# Designing a minibinder against UPF0301 protein ENP16_04110

A tyrosine on a target loop stood out in this binding site, touched by several binder side chains at once. The target, UPF0301 protein ENP16_04110 from Actinomycetota, also offered a hydrophobic patch, a run of acidic residues and a glycine-rich loop. All structures and outcomes here were computed rather than measured, with each effect judged by comparing predicted interfaces.

Target sequence: MGDDGGVESLRGKLLVAGPGLEDPNFRRTVVLVGAHDEEGALGVVLNRPTDLPVADVAPPLAALAGEGARVYVGGPVRPTELVLLAELEEPARPDVPVLGGIGFLTGEVDPDVARSVRRARIFAGYAGWGPGQLEAELGGSSWIVERARPEDVFADRAEALWSAVLRRKGGRYVLLSTMPPDPSMN

Starting minibinder, 87 residues: MLKEKLERLAELMEKFYIEFLGENENTKKSFEKIRKYIENGDYEEAFEKLERAYKIFVEPANKYTVSDEERRKLYKEIKKIMEEIRR

In silico complex, binder last:
């Protein structure tokens, strides 16, 4: 009902790749939307971890991400640029709020803010949409929208996230959630 | 003058979008439309779209990644012109 010809913000929602989305950058992904309106959108893919330790590419951020943390691929845009997503304890606020105390941190992280970080994840690259672009993609079958939970954002089992979100959404998506990651595996 | 400020603002915001997203057809189309508003003297409509883009996209995008000196320079100039128009 809030879609009265304007754009309802999807900030803090998940975009779950539909079965027809074949773009290798997004097939079987779960994207957290960080900002969105008719003038554009930005987000990060949550479920594409790499073997690259944060300590190797961004030593100052390693302490925030935790011992042994790996870099995630956040999307195809600017693939060497780092994005820091963190959950902060009150009263600290992220620079770009997304969901509860979760949001993006920019620049050099203030020591007081760093002490408030409960958990964090480092992404290389991000997803981005120009004006009207995400709305057009939502009008097709590319994306399934669902509420994000903090557990989704910092999920440890990346390969299970796509299915878990669809199963939670329910209805016709429960059957979809059973699709194998590679349909050619049989 | 207002027209020139709006033209400069549109130019800088499009540059910011391209820097952040790369080349993007939706970005190109949107800014062509904004420049058409300015060309036709529809300054209120043009500024309304630019102000919305600033608040919702440009501000979060400037704060989105760990660092980017060029993006920060663009942001500062955009912010300056936005404030001048609002006066």
């Amino acid at each position: 009902m809030g879609d009265d010809g304007g754009v309802e913000s999807l900030r803090g929602k998940l975009l779950v790749a539909g079965p027809g989305l074949e773009d290798p950058n997004f097939r079987r992904t779960v994207v957290l939307v960080g900002a969105h309106d008719e003038e554009g959108a930005l987000g990060v893919v949550l479920n594409r971890p790499t073997d690259l330790p944060v300590a190797d590419v961004a030593p100052p951020l390693a302490a925030l991400a935790g011992e042994g943390a790996r870099v995630y691929v956040g999307g195809p845009v600017r693939p060497t640029e780092l994005v820091l997503l963190a959950e902060l304890e009150e009263p600290a606020r992220p620079d770009v709020p997304v969901l509860g105390g979760i949001g993006f941190l920019t620049g050099e992280v203030d020591p007081d803010v760093a002490r408030s970080v409960r958990r964090a994840r480092i992404f290389a690259g991000y997803a981005g949409w120009g004006p009207g672009q995400l709305e057009a993609e939502l009008g097709g079958s590319s994306w399934i929208v669902e509420r994000a939970r903090p557990e989704d954002v910092f999920a440890d089992r990346a390969e299970a996230l796509w299915s878990a979100v669809l199963r939670r959404k329910g209805g016709r998506y429960v059957l979809l959630s059973t699709m194998p990651p590679d349909p050619s595996m049989n | 003058m207002l027209k020139e400020k709006l033209e400069r603002l549109a130019e800088l915001m499009e540059k910011f979008y391209i820097e952040f997203l790369g080349e993007n057809e939706n970005t190109k189309k949107s800014f062509e439309k904004i420049r058409k508003y300015i060309e036709n003297g529809d300054y209120e409509e043009a500024f309304e779209k630019l102000e919305r883009a600033y608040k919702i996209f440009v501000e979060p995008a400037n704060k989105y990644t760990v660092s980017d000196e060029e993006r920060r320079k663009l942001y500062k100039e955009i912010k300056k012109i936005m404030e001048e128009i609002r006066r």

Each candidate carried one or more swaps in the binder and was compared with the incumbent, the best design so far.

1. When p.Phe57Thr + p.Tyr64Phe + p.Thr65Tyr went in, predicted binding became far looser. Binder Phe57 and Tyr64 had shared the target's Leu42, with Tyr64 also reaching Val83, Phe104 and Tyr126 and hydrogen-bonding to the Gly43 backbone. Binder Thr65 had rested against target Glu81 and Tyr126. The candidate could not be placed reliably, so its new contacts were unknown.

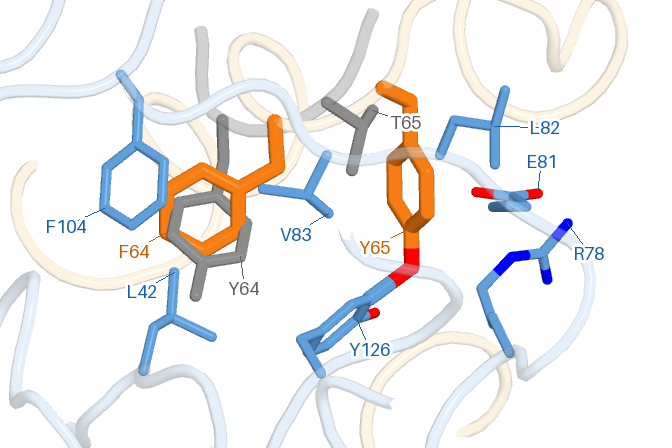
The p.Tyr64Phe + p.Thr65Tyr swaps near target Leu42, Glu81 and Tyr126, with old side chains gray, new ones orange and target residues blue. In every panel, a dashed line is a polar contact in that particular model; a bond that most other predictions lack is treated as absent in the text.

2. The p.Lys49Gln + p.Ala53Gly candidate was expected to bind far less tightly than the incumbent. Both original residues had met target Glu39, the lysine through a salt bridge and the alanine through packing. No dependable pose emerged, but losing a positive charge beside an acidic patch, or loosening the third helix with glycine, could have been responsible.

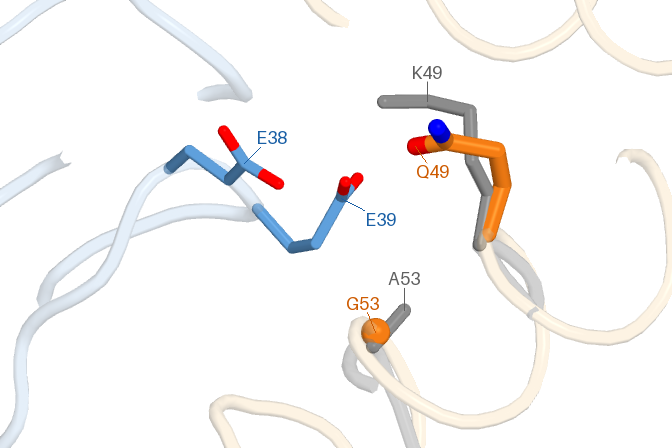
The p.Lys49Gln + p.Ala53Gly swaps, laid onto the earlier pose beside target Glu38 and Glu39.

3. By the model's reckoning, p.Phe20Arg + p.Val66Met made a far weaker binder. Binder Phe20 had lain against target Leu42 and Tyr126, while binder Val66 had made backbone hydrogen bonds with target Leu82 and Gly107. Burying arginine's charge may have been costly, though the predicted complex was too uncertain to tell.

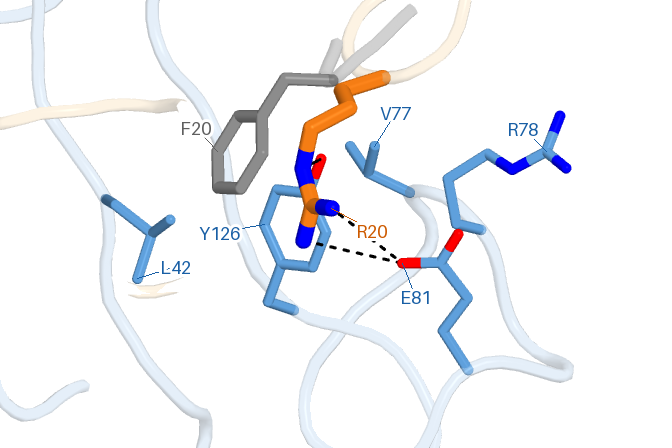
The p.Phe20Arg swap near target Leu42, Arg78 and Tyr126.

4. Calculations indicated that p.Glu45Lys + p.Tyr64Met strongly favored complex formation, and this candidate became the incumbent. Binder Met64 gave up the tyrosine's hydrogen bond to target Gly43 but still touched Leu42, Val83, Phe104 and Tyr126. A flexible, nonpolar chain may have fitted that patch better. Binder position 45 made no lasting contact before or after, yet its charge reversal could also have helped against an acidic target.

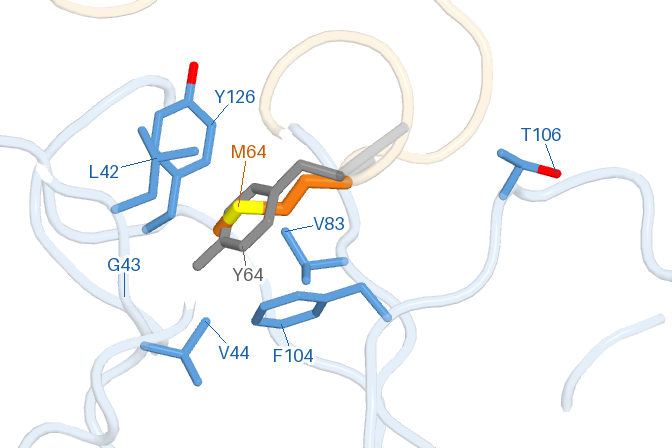
The p.Tyr64Met swap among target Leu42, Val83, Phe104 and Tyr126.

5. Introducing p.Asn26Tyr gave tighter predicted binding, and the swap was kept. On the binder's second helix, asparagine had touched target Gly130, Pro131 and Gln133. Tyrosine preserved those contacts and extended to Gly132 and Ala136. Glycines leave the backbone exposed, which probably gave the broad ring a surface to lie on.

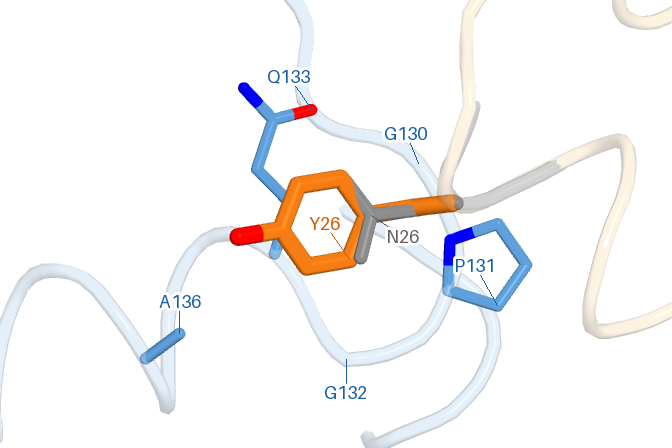
The p.Asn26Tyr swap beside target Gly130 to Gln133 and Ala136.

6. The p.Tyr26Glu + p.Arg52Lys + p.Thr65Ser candidate was predicted to hold the target far less tightly. Binder Glu26 reached only target Gly130 and Gln133. Binder Lys52 kept the salt bridge to target Glu38 but lost the one to Asp37, and binder Ser65 held target Glu81 but left Tyr126. Any of these losses could have contributed.

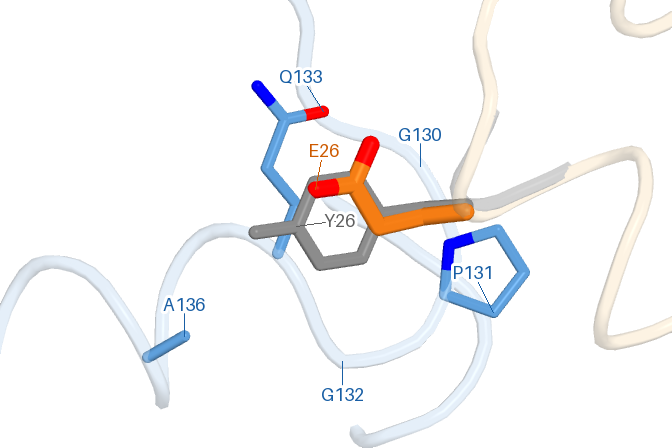
The p.Tyr26Glu swap near target Gly130, Pro131 and Gln133.

7. The model judged p.Leu21Arg + p.Tyr26Phe a far weaker binder, with no trustworthy placement on the target. Binder Leu21 had sat against target Gly128. Since phenylalanine preserved the ring at position 26, the long, charged arginine seemed the likelier cause, but the missing tyrosine hydroxyl could not be ruled out.

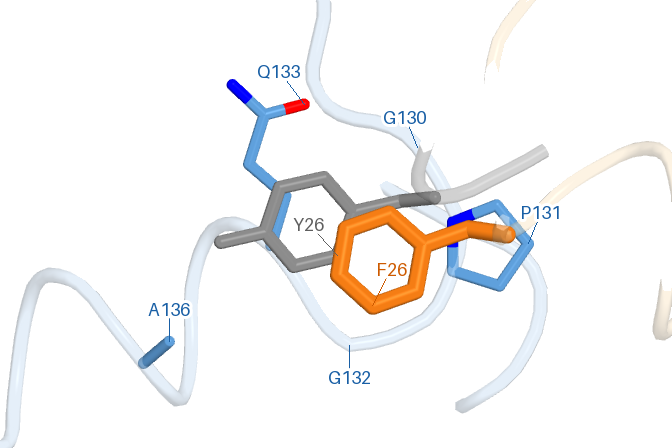
The p.Tyr26Phe swap near target Pro131, Gln133 and Ala136.

8. In the calculations, p.Tyr26Lys strongly disfavored complex formation. Lysine touched only target Gln133, abandoning Gly130, Pro131, Gly132 and Ala136, and binder Met64 slipped away from target Gly43, which it had touched in the incumbent. This lone swap suggested that a slender, charged chain could not cover the loop as tyrosine had.

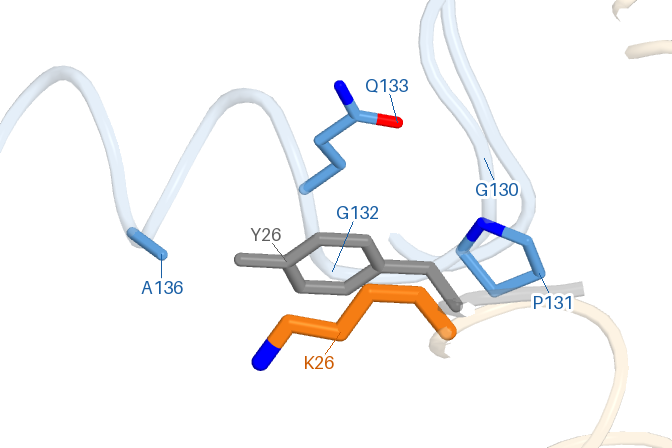
The p.Tyr26Lys swap beside target Gly130 to Gln133 and Ala136.

9. With p.Leu21Gln + p.Asn24Thr + p.Ala53Leu, modelled binding was far looser. The original binder residues had, respectively, touched target Gly128, hydrogen-bonded to Gln133 and leaned on Glu39. Added polarity, a lost bond or crowding might each have hurt, but there was no credible pose to distinguish them.

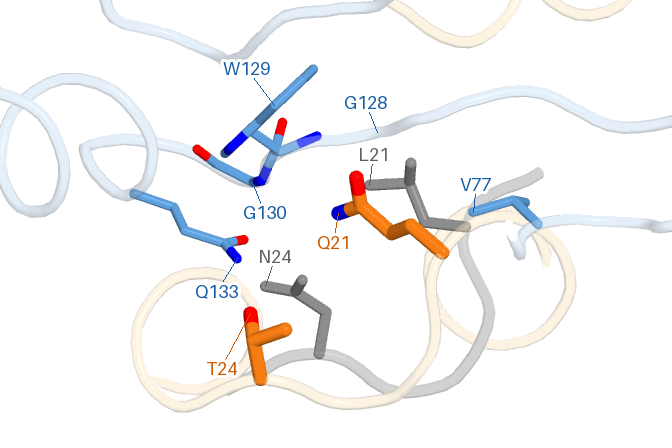
The p.Leu21Gln + p.Asn24Thr swaps near target Gly128 and Gln133.

10. The p.Lys49Arg + p.Met64Ile candidate was expected to bind less tightly than the incumbent. Binder Arg49 maintained the salt bridge to target Glu39. Binder Ile64 retained target Leu42, Val83 and Phe104 but lost Gly43 and Tyr126, hinting that the shorter, branched chain lacked methionine's reach, although the swaps were not separated.

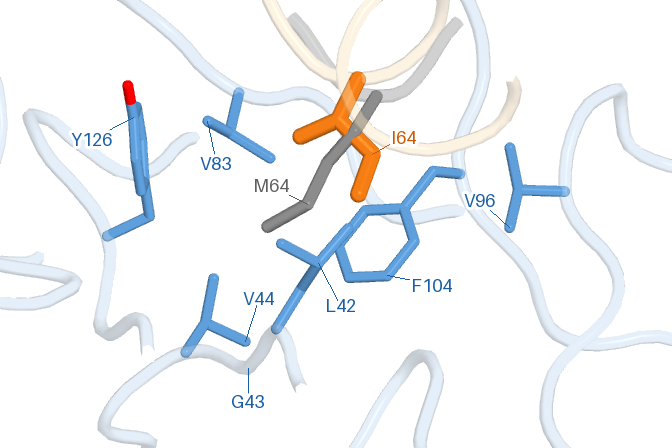
The p.Met64Ile swap among target Leu42, Val83, Phe104 and Tyr126.

11. By the model's estimate, p.Phe20Val + p.Ala61Val + p.Ser67Gly made a stronger binder, and all three swaps were carried forward. Binder Val20 still touched target Tyr126 but lost Leu42 and the backbone hydrogen bond to Tyr126. Binder Val61 met target Leu42 as alanine had, while binder Gly67 grazed target Glu81. Elsewhere, binder Ile56 gained target Ala35 and Glu39, and binder Thr65 hydrogen-bonded to the target's Leu82 backbone, as some other contacts faded. The interface may have settled differently, with no single swap clearly responsible.

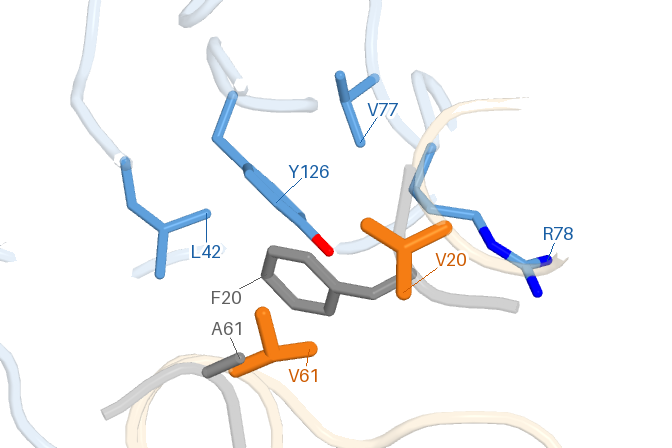
The p.Phe20Val + p.Ala61Val swaps near target Leu42 and Tyr126.

12. Calculations showed p.Leu21Phe + p.Tyr26Gly + p.Arg71Lys weighing heavily against complex formation, leaving the pose unresolved. Glycine removed the binder ring that had covered target Gly130, Gly132, Gln133 and Ala136, a plausible cause. Extra bulk beside target Gly128, or a disturbed salt bridge from binder position 71 to target Glu81, could also have mattered.

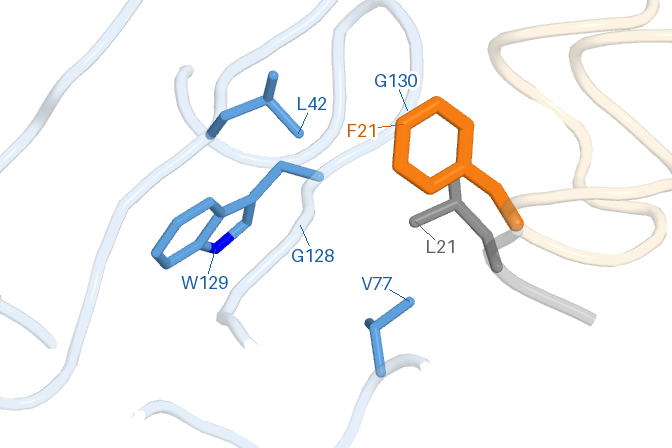
The p.Leu21Phe swap near target Val77, Gly128 and Trp129.

13. When p.Thr65Ala was introduced, predicted binding held about steady, and the incumbent stayed. Alanine in this binder loop still touched target Glu81 but lost the hydrogen bonds to Glu81 and the Leu82 backbone, while binder Pro60 gained contact with target Val96. Those bonds apparently added little overall, perhaps because water could satisfy the same groups.

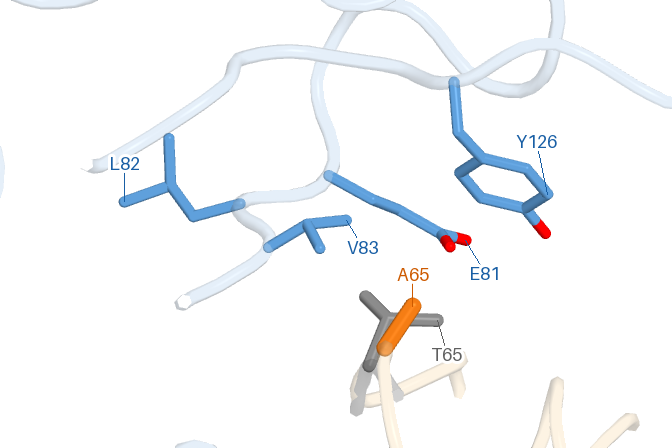
The p.Thr65Ala swap beside target Glu81 and Leu82.

14. The p.Val61Ala + p.Met64Tyr candidate was computed to bind far less tightly. Both swaps restored starting residues. Binder Ala61 only brushed target Leu42, and binder Tyr64 met target Gly34, Leu42 and Phe104 but not Tyr126. Binder Ile56 also lost target Ala35, His36 and Glu39. Like candidate 4, this fitted a preference for methionine without isolating it.

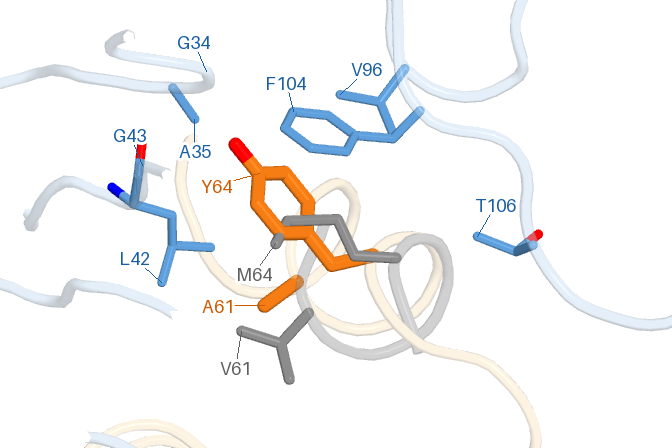
The p.Val61Ala + p.Met64Tyr swaps near target Gly34, Leu42 and Phe104.

15. The model rated p.Asn24Gln + p.Pro60Leu a far weaker binder. The longer Gln24 lost the binder loop's hydrogen bond to target Gln133. Binder Leu60 pressed against target Val96, which proline had only skimmed. The lost bond, or a change in the third helix's shape without proline, may have outweighed that packing.

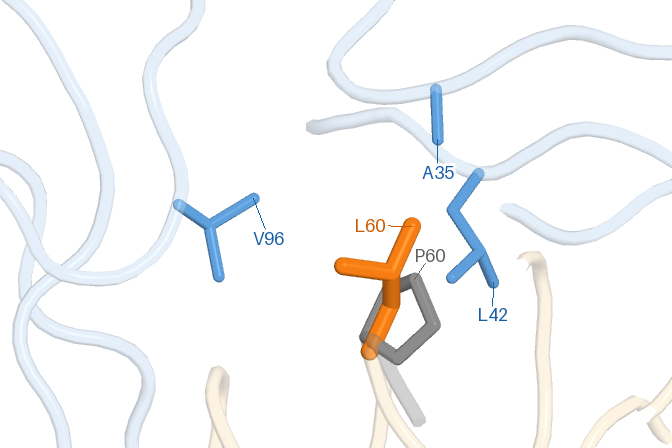
The p.Pro60Leu swap near target Ala35, Leu42 and Val96.

The best design overall was candidate 11, predicted to bind far better than the start. It carried p.Phe20Val + p.Asn26Tyr + p.Glu45Lys + p.Ala61Val + p.Tyr64Met + p.Ser67Gly, and its interface was modelled with confidence.

Final sequence: MLKEKLERLAELMEKFYIEVLGENEYTKKSFEKIRKYIENGDYEKAFEKLERAYKIFVEPVNKMTVGDEERRKLYKEIKKIMEEIRR

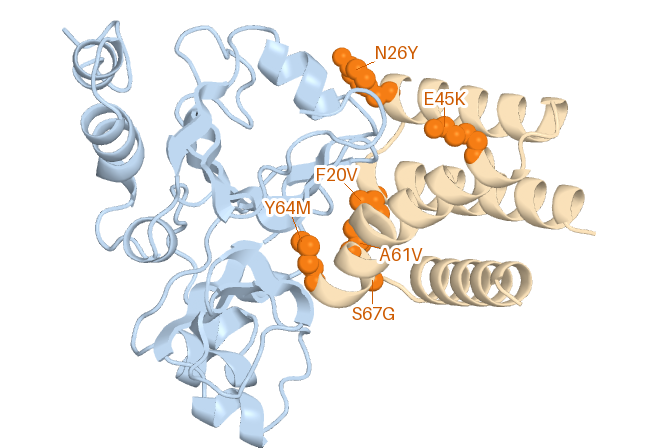
The final complex, with the target pale blue, the binder pale orange and side chains that differ from the start as orange spheres.

For this target, the predictions most clearly favored tyrosine at binder position 26, spread over the glycine-rich loop. On the evidence of combined swaps, they also favored flexible, nonpolar methionine at 64 against target Leu42, Phe104 and Tyr126, with compact valines at 20 and 61. The preferred designs kept binder Lys49 and Arg52 facing the target's acidic Asp37 to Glu39, small Ala53 and nonpolar Ile56 beside them, and binder Leu21, Asn24 and Phe57 on target Gly128, Gln133 and Leu42, respectively. Binder position 65 tolerated alanine. The predictions argued against lysine at 26 and, less conclusively, against glutamate or glycine there, arginine at 20 or 21, and aromatic or branched replacements for Met64.